# Fitting a helical minibinder to the sheet of an LppA family lipoprotein

An exposed β-sheet rich in polar side chains poses a problem of desolvation: a binder must displace water from its surface and make up for the hydrogen bonds lost. The site studied here, on an LppA family lipoprotein from Saccharopolyspora, was such a sheet, mixing polar and charged residues with glycines and a few hydrophobic side chains.

Target sequence: MDEQETELVRRPSIEEVHLRYSDMDARLKQQLSANFPWMHWERVQDVNRAACADFDAFKNVAESWTLGIWGTEGNMPDADWARAQQIFADVTGEFGFTPPRTIVDRSGNHRVTTADQYGATYNFGSGKRTSFSGETGCHLPQTEQDKQAPPPQ

Starting minibinder, 89 residues: NVDEEEVEKFMKIIEEMQDLYVKEGLSEEELKKWLREKKKKNPELFRKVFKKLLRNQLEEIEEFLKGQDSKVKRVFQKLLQEFYINDVD

The two are predicted to dock like this:
Amino acid sequence: MDEQETELVRRPSIEEVHLRYSDMDARLKQQLSANFPWMHWERVQDVNRAACADFDAFKNVAESWTLGIWGTEGNMPDADWARAQQIFADVTGEFGFTPPRTIVDRSGNHRVTTADQYGATYNFGSGKRTSFSGETGCHLPQTEQDKQAPPPQ
Amino acid sequence: NVDEEEVEKFMKIIEEMQDLYVKEGLSEEELKKWLREKKKKNPELFRKVFKKLLRNQLEEIEEFLKGQDSKVKRVFQKLLQEFYINDVD
């Protein structure tokens, strides 16, 4: 088993990271709403499962999910963006994501992106509306991970 | 509203994107650029479809997307989020 295949086997299962990212989503909504009471988060797009072909030995079984889109009506005012982005950074940082990188920075429109060690990405932005969304890196289903475990003894 | 012809046209665009990924090996960034160009050439189609998708009102396209690879779905989600944030119509 090469280094990439070993890395994939050592990662948490897709189910485990989905639960972890779902907890992060809840924390993001809670912290942002507490600081910006105009926010009323709604699930704009559902989670969607997909095959991940990044690791040849596991291309038929590994998965990478789109975690959907959370959104709220309303623009984050320019004066508030630094604080909003810091909340996003603090919460995602607690879950192992890197400091966010700016991808859009203009009056009335801001977006940042971050990633974790498994290649998951999250994007947080505000324009006419405000939204965050994510996608997982490549992970094995729990059932495939159980097949890699040593036999019981 | 989105009629059957528009649904088929949009599904063909997604199918072409899947082929570019699978057959030509385009990167996620290249697929995003390609899909943005399709949006520029078909602005009303994309606006109508994205509006309906944001309301979960296009079951046929939603089911079709389930059969696509993760990279295709990632690109699609990013453009859909972009539309949600910046919807000017």

The starting design met the sheet mainly through its fifth helix. At each step, a script applied swaps to the best design so far, called the current lead. All structures and binding outcomes were predicted by computation, and none was observed experimentally.

## 1. S70K/Y84N

Judged against the starting design, the predicted hold of S70K/Y84N was far looser. In helix 5, Tyr84 had rested on target Val44, Gly71, Arg129 and Ser131 and hydrogen-bonded to the Thr72 backbone, whereas asparagine only grazed this patch. Binder Lys70 traded serine's bonds to target Ala51 for a salt bridge with Asp54. Losing the ring was a plausible cause, though either swap could have contributed.

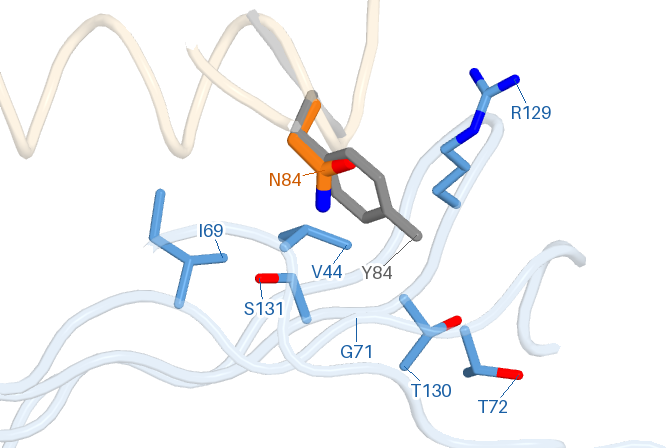
Y84N beside target Val44, Gly71 and Arg129, with the old side chain gray, the new one orange and target residues blue. Dashes in these pictures mark polar contacts in a single prediction; the text follows the consensus of the predictions, so the two can differ.

## 2. E82R/Y84F

With E82R/Y84F, the complex was predicted to form about as readily, and the current lead stood. Phenylalanine preserved the ring's packing without the bond to target Thr72, suggesting that the hydroxyl was dispensable. Binder Arg82 replaced a salt bridge to target Arg111 with a close approach of like charges.

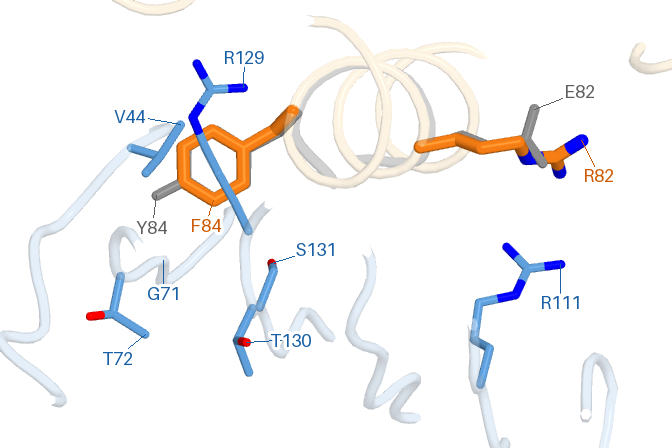
Y84F and E82R with target Val44, Thr72, Arg111 and Arg129.

## 3. E82R/D87T

In the E82R/D87T variant, modelled recognition roughly equalled that of the current lead, and neither swap was kept. The bridge to target Arg111 was again lost, while Thr87, in the binder's tail, gained hydrogen bonds to target Arg129. Either the bridge was worth little or other changes offset its loss.

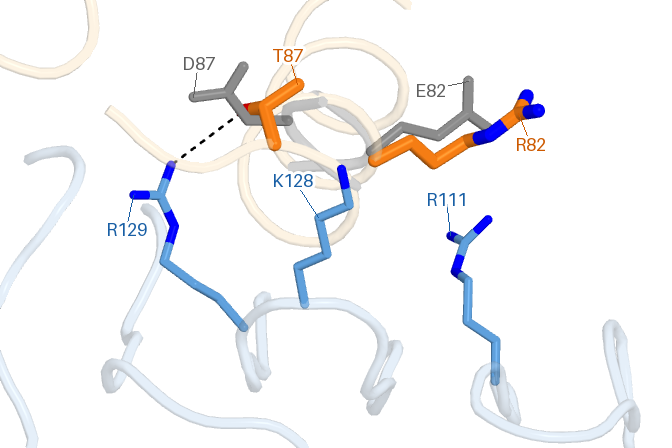
E82R and D87T with target Arg111, Lys128 and Arg129.

## 4. L54V/R74H

L54V/R74H was predicted to bind more avidly and became the current lead. Val54, in helix 3, still lay against target Val44, and His74, in helix 5, kept arginine's contacts with target Ser64 and Glu135. Nearby, binder Leu53 gained a backbone hydrogen bond to target Gln45. Such similar contacts did not clearly explain the gain.

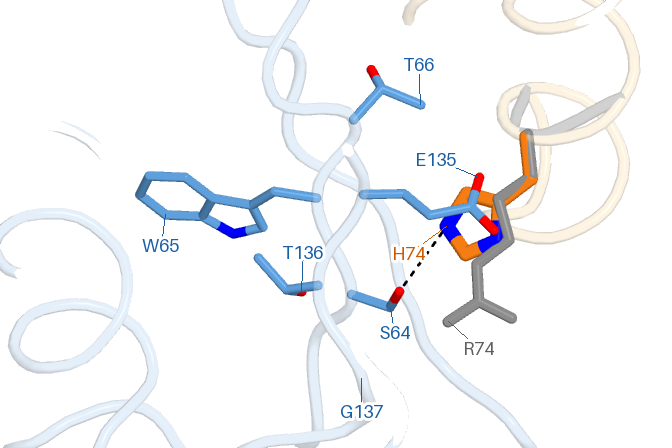
R74H with target Ser64, Thr66 and Glu135.

## 5. K66N/V88D

With K66N/V88D, the modelled complex was about as stable as before, so the swaps were dropped. Position 66, in helix 4, only brushed the target with either side chain. In the tail, Asp88 exchanged valine's packing against target Lys128 for a backbone hydrogen bond, without forming a salt bridge.

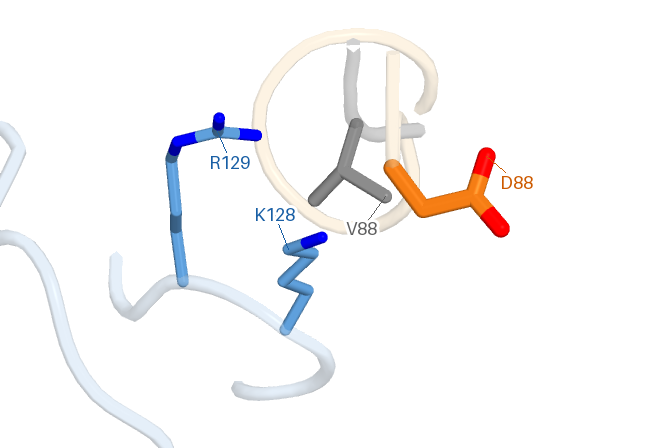
V88D with target Lys128 and Arg129.

## 6. K73N/I85M

In predicted binding, K73N/I85M was neither a gain nor a loss, and the current lead remained. The binder's shorter Asn73 still touched target Ala50 but lost lysine's bonds to Asn48 and Arg49. Binder Met85 retained the main-chain bonds to target Lys128 and Arg129 and much of isoleucine's packing, suggesting some latitude in hydrophobic shape.

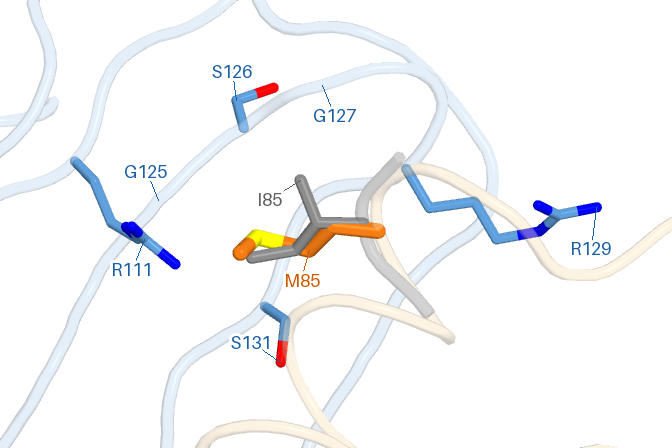
I85M with target Gly125, Arg129 and Ser131.

## 7. K73R/K78L

The predicted hold of K73R/K78L was firmer than that of the current lead, and both swaps were carried forward. Binder Arg73 bonded to the backbone of target Ala51 in place of lysine's bonds to Asn48 and Arg49. Binder Leu78 gave up a salt bridge with target Glu135 and made a backbone hydrogen bond to Arg111.

Further away, binder Arg55 gained a salt bridge with target Glu42, and binder Asn56 a bond to the backbone of target Asp46. This wider footprint may have supplied the benefit, which could not be assigned to either swap alone.

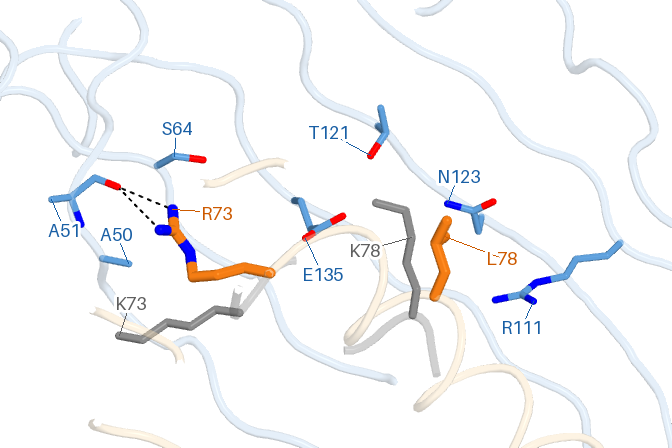
K73R and K78L with target Ala50, Ala51, Arg111 and Glu135.

## 8. L53Y/K66R

After L53Y/K66R, the complex was expected to form less readily, and the pair was discarded. Tyr53, in helix 3, settled against target Gln45, while binder Arg66 spread across target Asn48, Arg49 and Ala50. Binder Arg55 lost its packing on target Val44, but the contacts were mostly gains and offered no clear explanation.

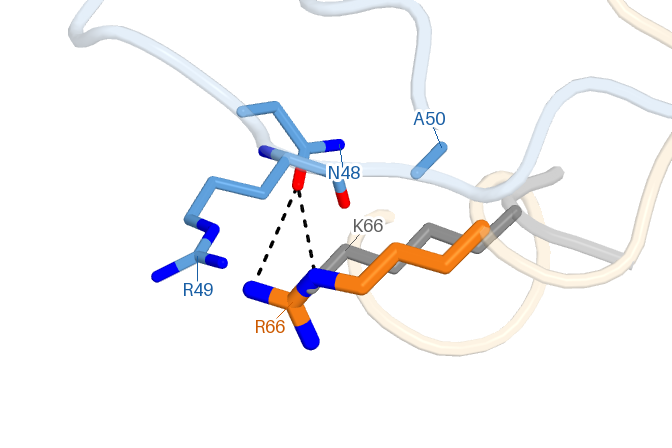
K66R with target Asn48, Arg49 and Ala50.

## 9. L80M/I85L

Computed recognition by L80M/I85L was level with that of the current lead, which was retained. Binder position 80 stayed marginal to the interface. Binder Leu85 covered much the same target surface as isoleucine, around Gly125 and Ser131, and kept the main-chain bonds, again suggesting that several hydrophobic side chains could serve.

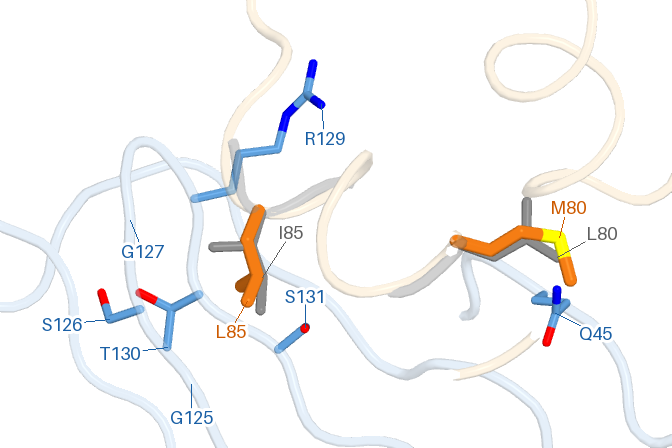
I85L and L80M with target Gln45, Gly125 and Ser131.

## 10. L80I/V88T

L80I/V88T was predicted to bind about as well as the current lead and was not adopted. Like leucine, binder Ile80 scarcely reached target Gln45 and Ile69. In the tail, Thr88 replaced packing against target Lys128 and Arg129 with a backbone bond to Lys128, apparently an even trade.

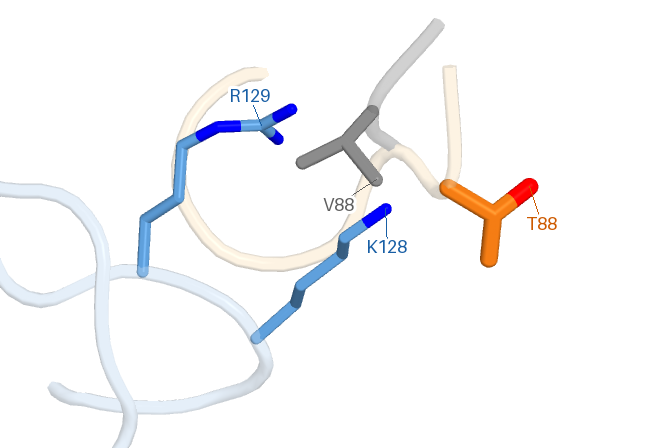
V88T with target Lys128 and Arg129.

## 11. Y84L/N86G

With Y84L/N86G, the modelled complex was less stable, and the current lead stood. Of the tyrosine's packing partners on the target, leucine kept only Val44, so a branched side chain seemed a poor substitute for a flat ring. Binder Gly86 still bonded to target Asn109 through backbone, although glycine's flexibility may also have loosened the end of helix 5.

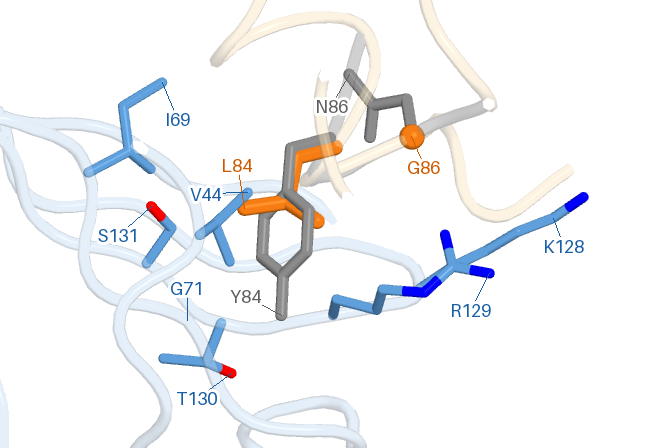
Y84L and N86G with target Val44, Gly71, Lys128 and Arg129.

## 12. R55A/N86T

In predicted binding, R55A/N86T was a setback and was not kept. Alanine in helix 3 removed the salt bridge to target Glu42, and neighbouring binder Asn56 let go of target Asp46. Binder Thr86 lost asparagine's hydrogen bond to target Asn109. Polar contacts thus failed in two separate regions, and either loss could have mattered.

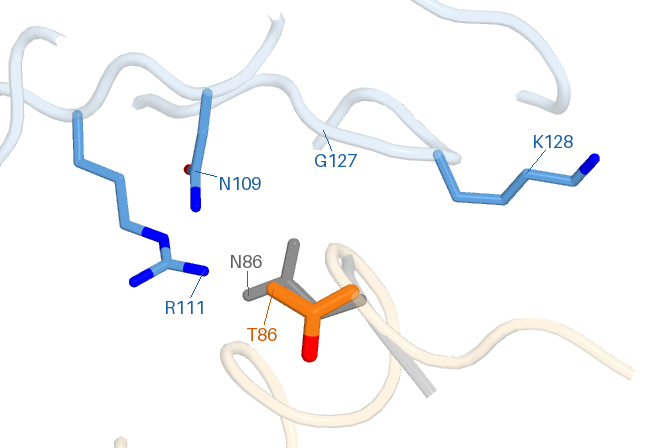
N86T with target Asn109, Arg111 and Lys128.

## 13. L78E/Y84K

Judged against the current lead, the computed hold of L78E/Y84K was far looser, and it was discarded. Neither new residue kept a lasting contact with the target, and the binder adopted a different pose. Charged groups are costly to strip of water, which may explain why they failed to replace the leucine and the aromatic ring.

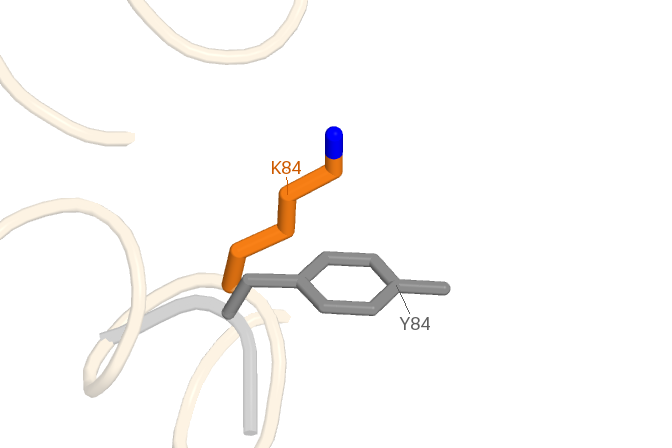
Y84K, with the old binder laid onto the new pose and no target residue close enough to be drawn.

## 14. N56R/Q77H

With N56R/Q77H, the complex was predicted to form far less readily, leaving the current lead in place. Gln77, midway along helix 5, had hydrogen-bonded to target Gln45 and Thr66, whereas histidine merely rested on Thr66 and Ile69. Its rigid ring may have been unable to match the amide's geometry. A new salt bridge from binder Arg56 to target Asp46 did not rescue the pair.

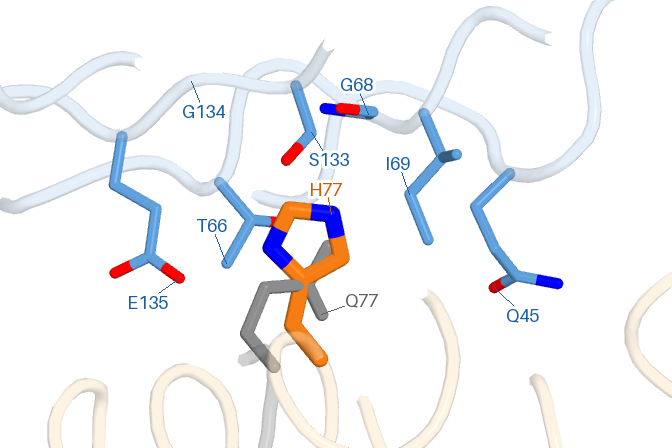
Q77H with target Gln45, Thr66 and Ile69.

## 15. N56H/L78N

Modelled recognition was poorer in N56H/L78N, which was set aside. The binder's loop residue 56 left target Asp46 for the Arg43 backbone, and binder Asn78 only skimmed target Arg111 and Asn123. Lost contacts at binder Arg55, Lys66 and Arg73 suggested a disturbance reaching beyond the swapped positions.

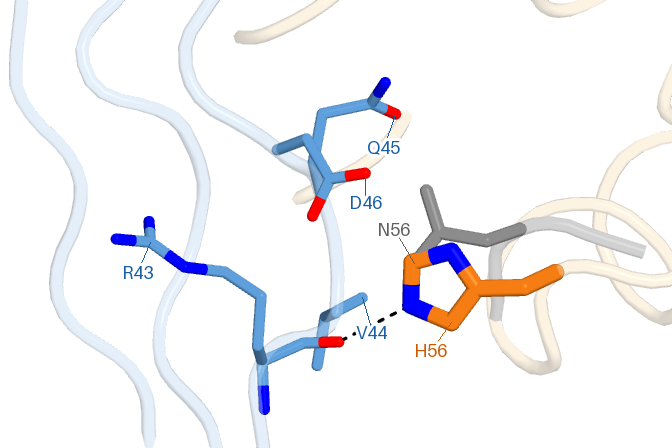
N56H near target Arg43 and Asp46, with the old binder laid onto the new pose.

## 16. R73I/N86Y

R73I/N86Y was expected to bind less avidly, and the current lead remained. Binder Ile73 lay against target Thr66 but had no side-chain donor for the Ala51 backbone. Binder Tyr86 kept the bond to target Asn109 and added packing, so the cost may have come from position 73 and the accompanying losses at binder Arg55 and Asn56.

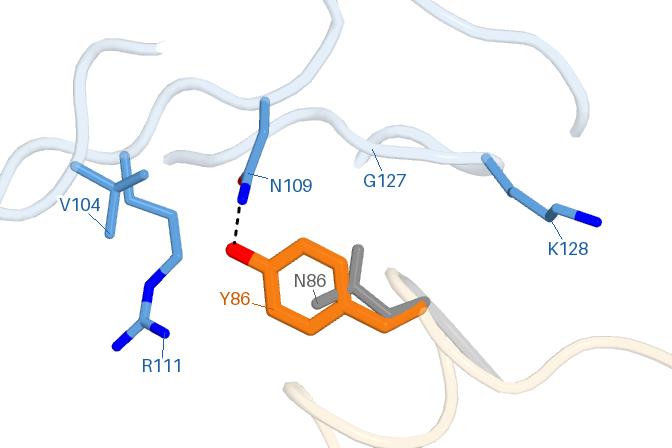
N86Y with target Asn109, Arg111 and Gly127.

## 17. R73K/Q77E

With R73K/Q77E, the predicted complex was less stable, and the swaps were dropped. Binder Lys73 returned to target Asn48 and Arg49, while binder Asn56 released target Asp46, partly reversing step 7. Binder Glu77 also brought a negative charge close to target Glu135, a likely source of repulsion.

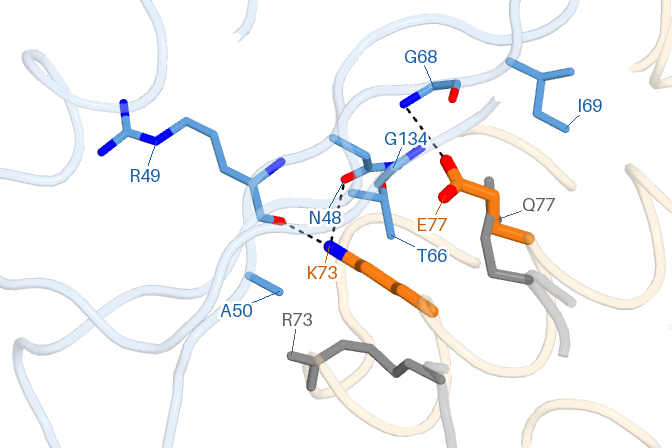
Q77E and R73K with target Asn48, Arg49, Thr66 and Gly68.

## 18. R73V/I85N

In computed binding, R73V/I85N fell behind the current lead and was not adopted. Binder Val73 lacked the bond to target Ala51. Binder Asn85 kept the main-chain bonds and added a hydrogen bond to target Ser131, but lost isoleucine's packing along Gly125 to Gly127. The new bond apparently could not repay these losses.

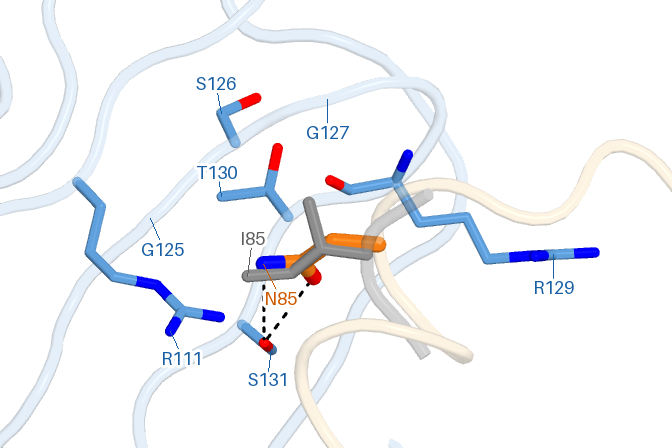
I85N with target Gly125, Ser126, Gly127 and Ser131.

## The final design and the preferences of the site

The best design arose at step 7 and carried L54V/K73R/R74H/K78L. It was predicted to bind better than the starting design, and its interface was modelled with confidence.

Final sequence: NVDEEEVEKFMKIIEEMQDLYVKEGLSEEELKKWLREKKKKNPELFRKVFKKLVRNQLEEIEEFLKGQDSKVRHVFQLLLQEFYINDVD

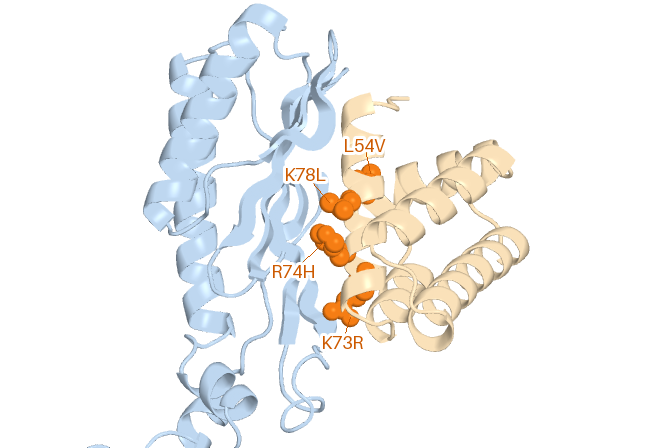
The final complex, with the target pale blue, the binder pale orange and side chains that differ from the start as orange spheres.

The predictions favored an aromatic ring, tyrosine or phenylalanine, at binder position 84, beside a hydrophobic isoleucine, leucine or methionine at 85. Along the same helix they favored neutral Gln77 for hydrogen bonding near target Glu135, and Arg73 for reaching the target backbone. Binder Leu78 arrived with Arg73, and His74 with Val54; because all swaps were paired, these individual preferences remained inferences.

The favored interface also linked binder Arg55, Asn56 and Asn86 to target Glu42, Asp46 and Asn109, respectively. Binder Gln81 bonded extensively to the sheet but was never varied, while binder positions 80, 82, 87 and 88 tolerated the swaps tried. The predictions weighed against designs that removed the binder's ring at 84, placed histidine or an acid at 77, made 85 polar, or put a branched hydrophobic residue at 73, even when new contacts appeared elsewhere.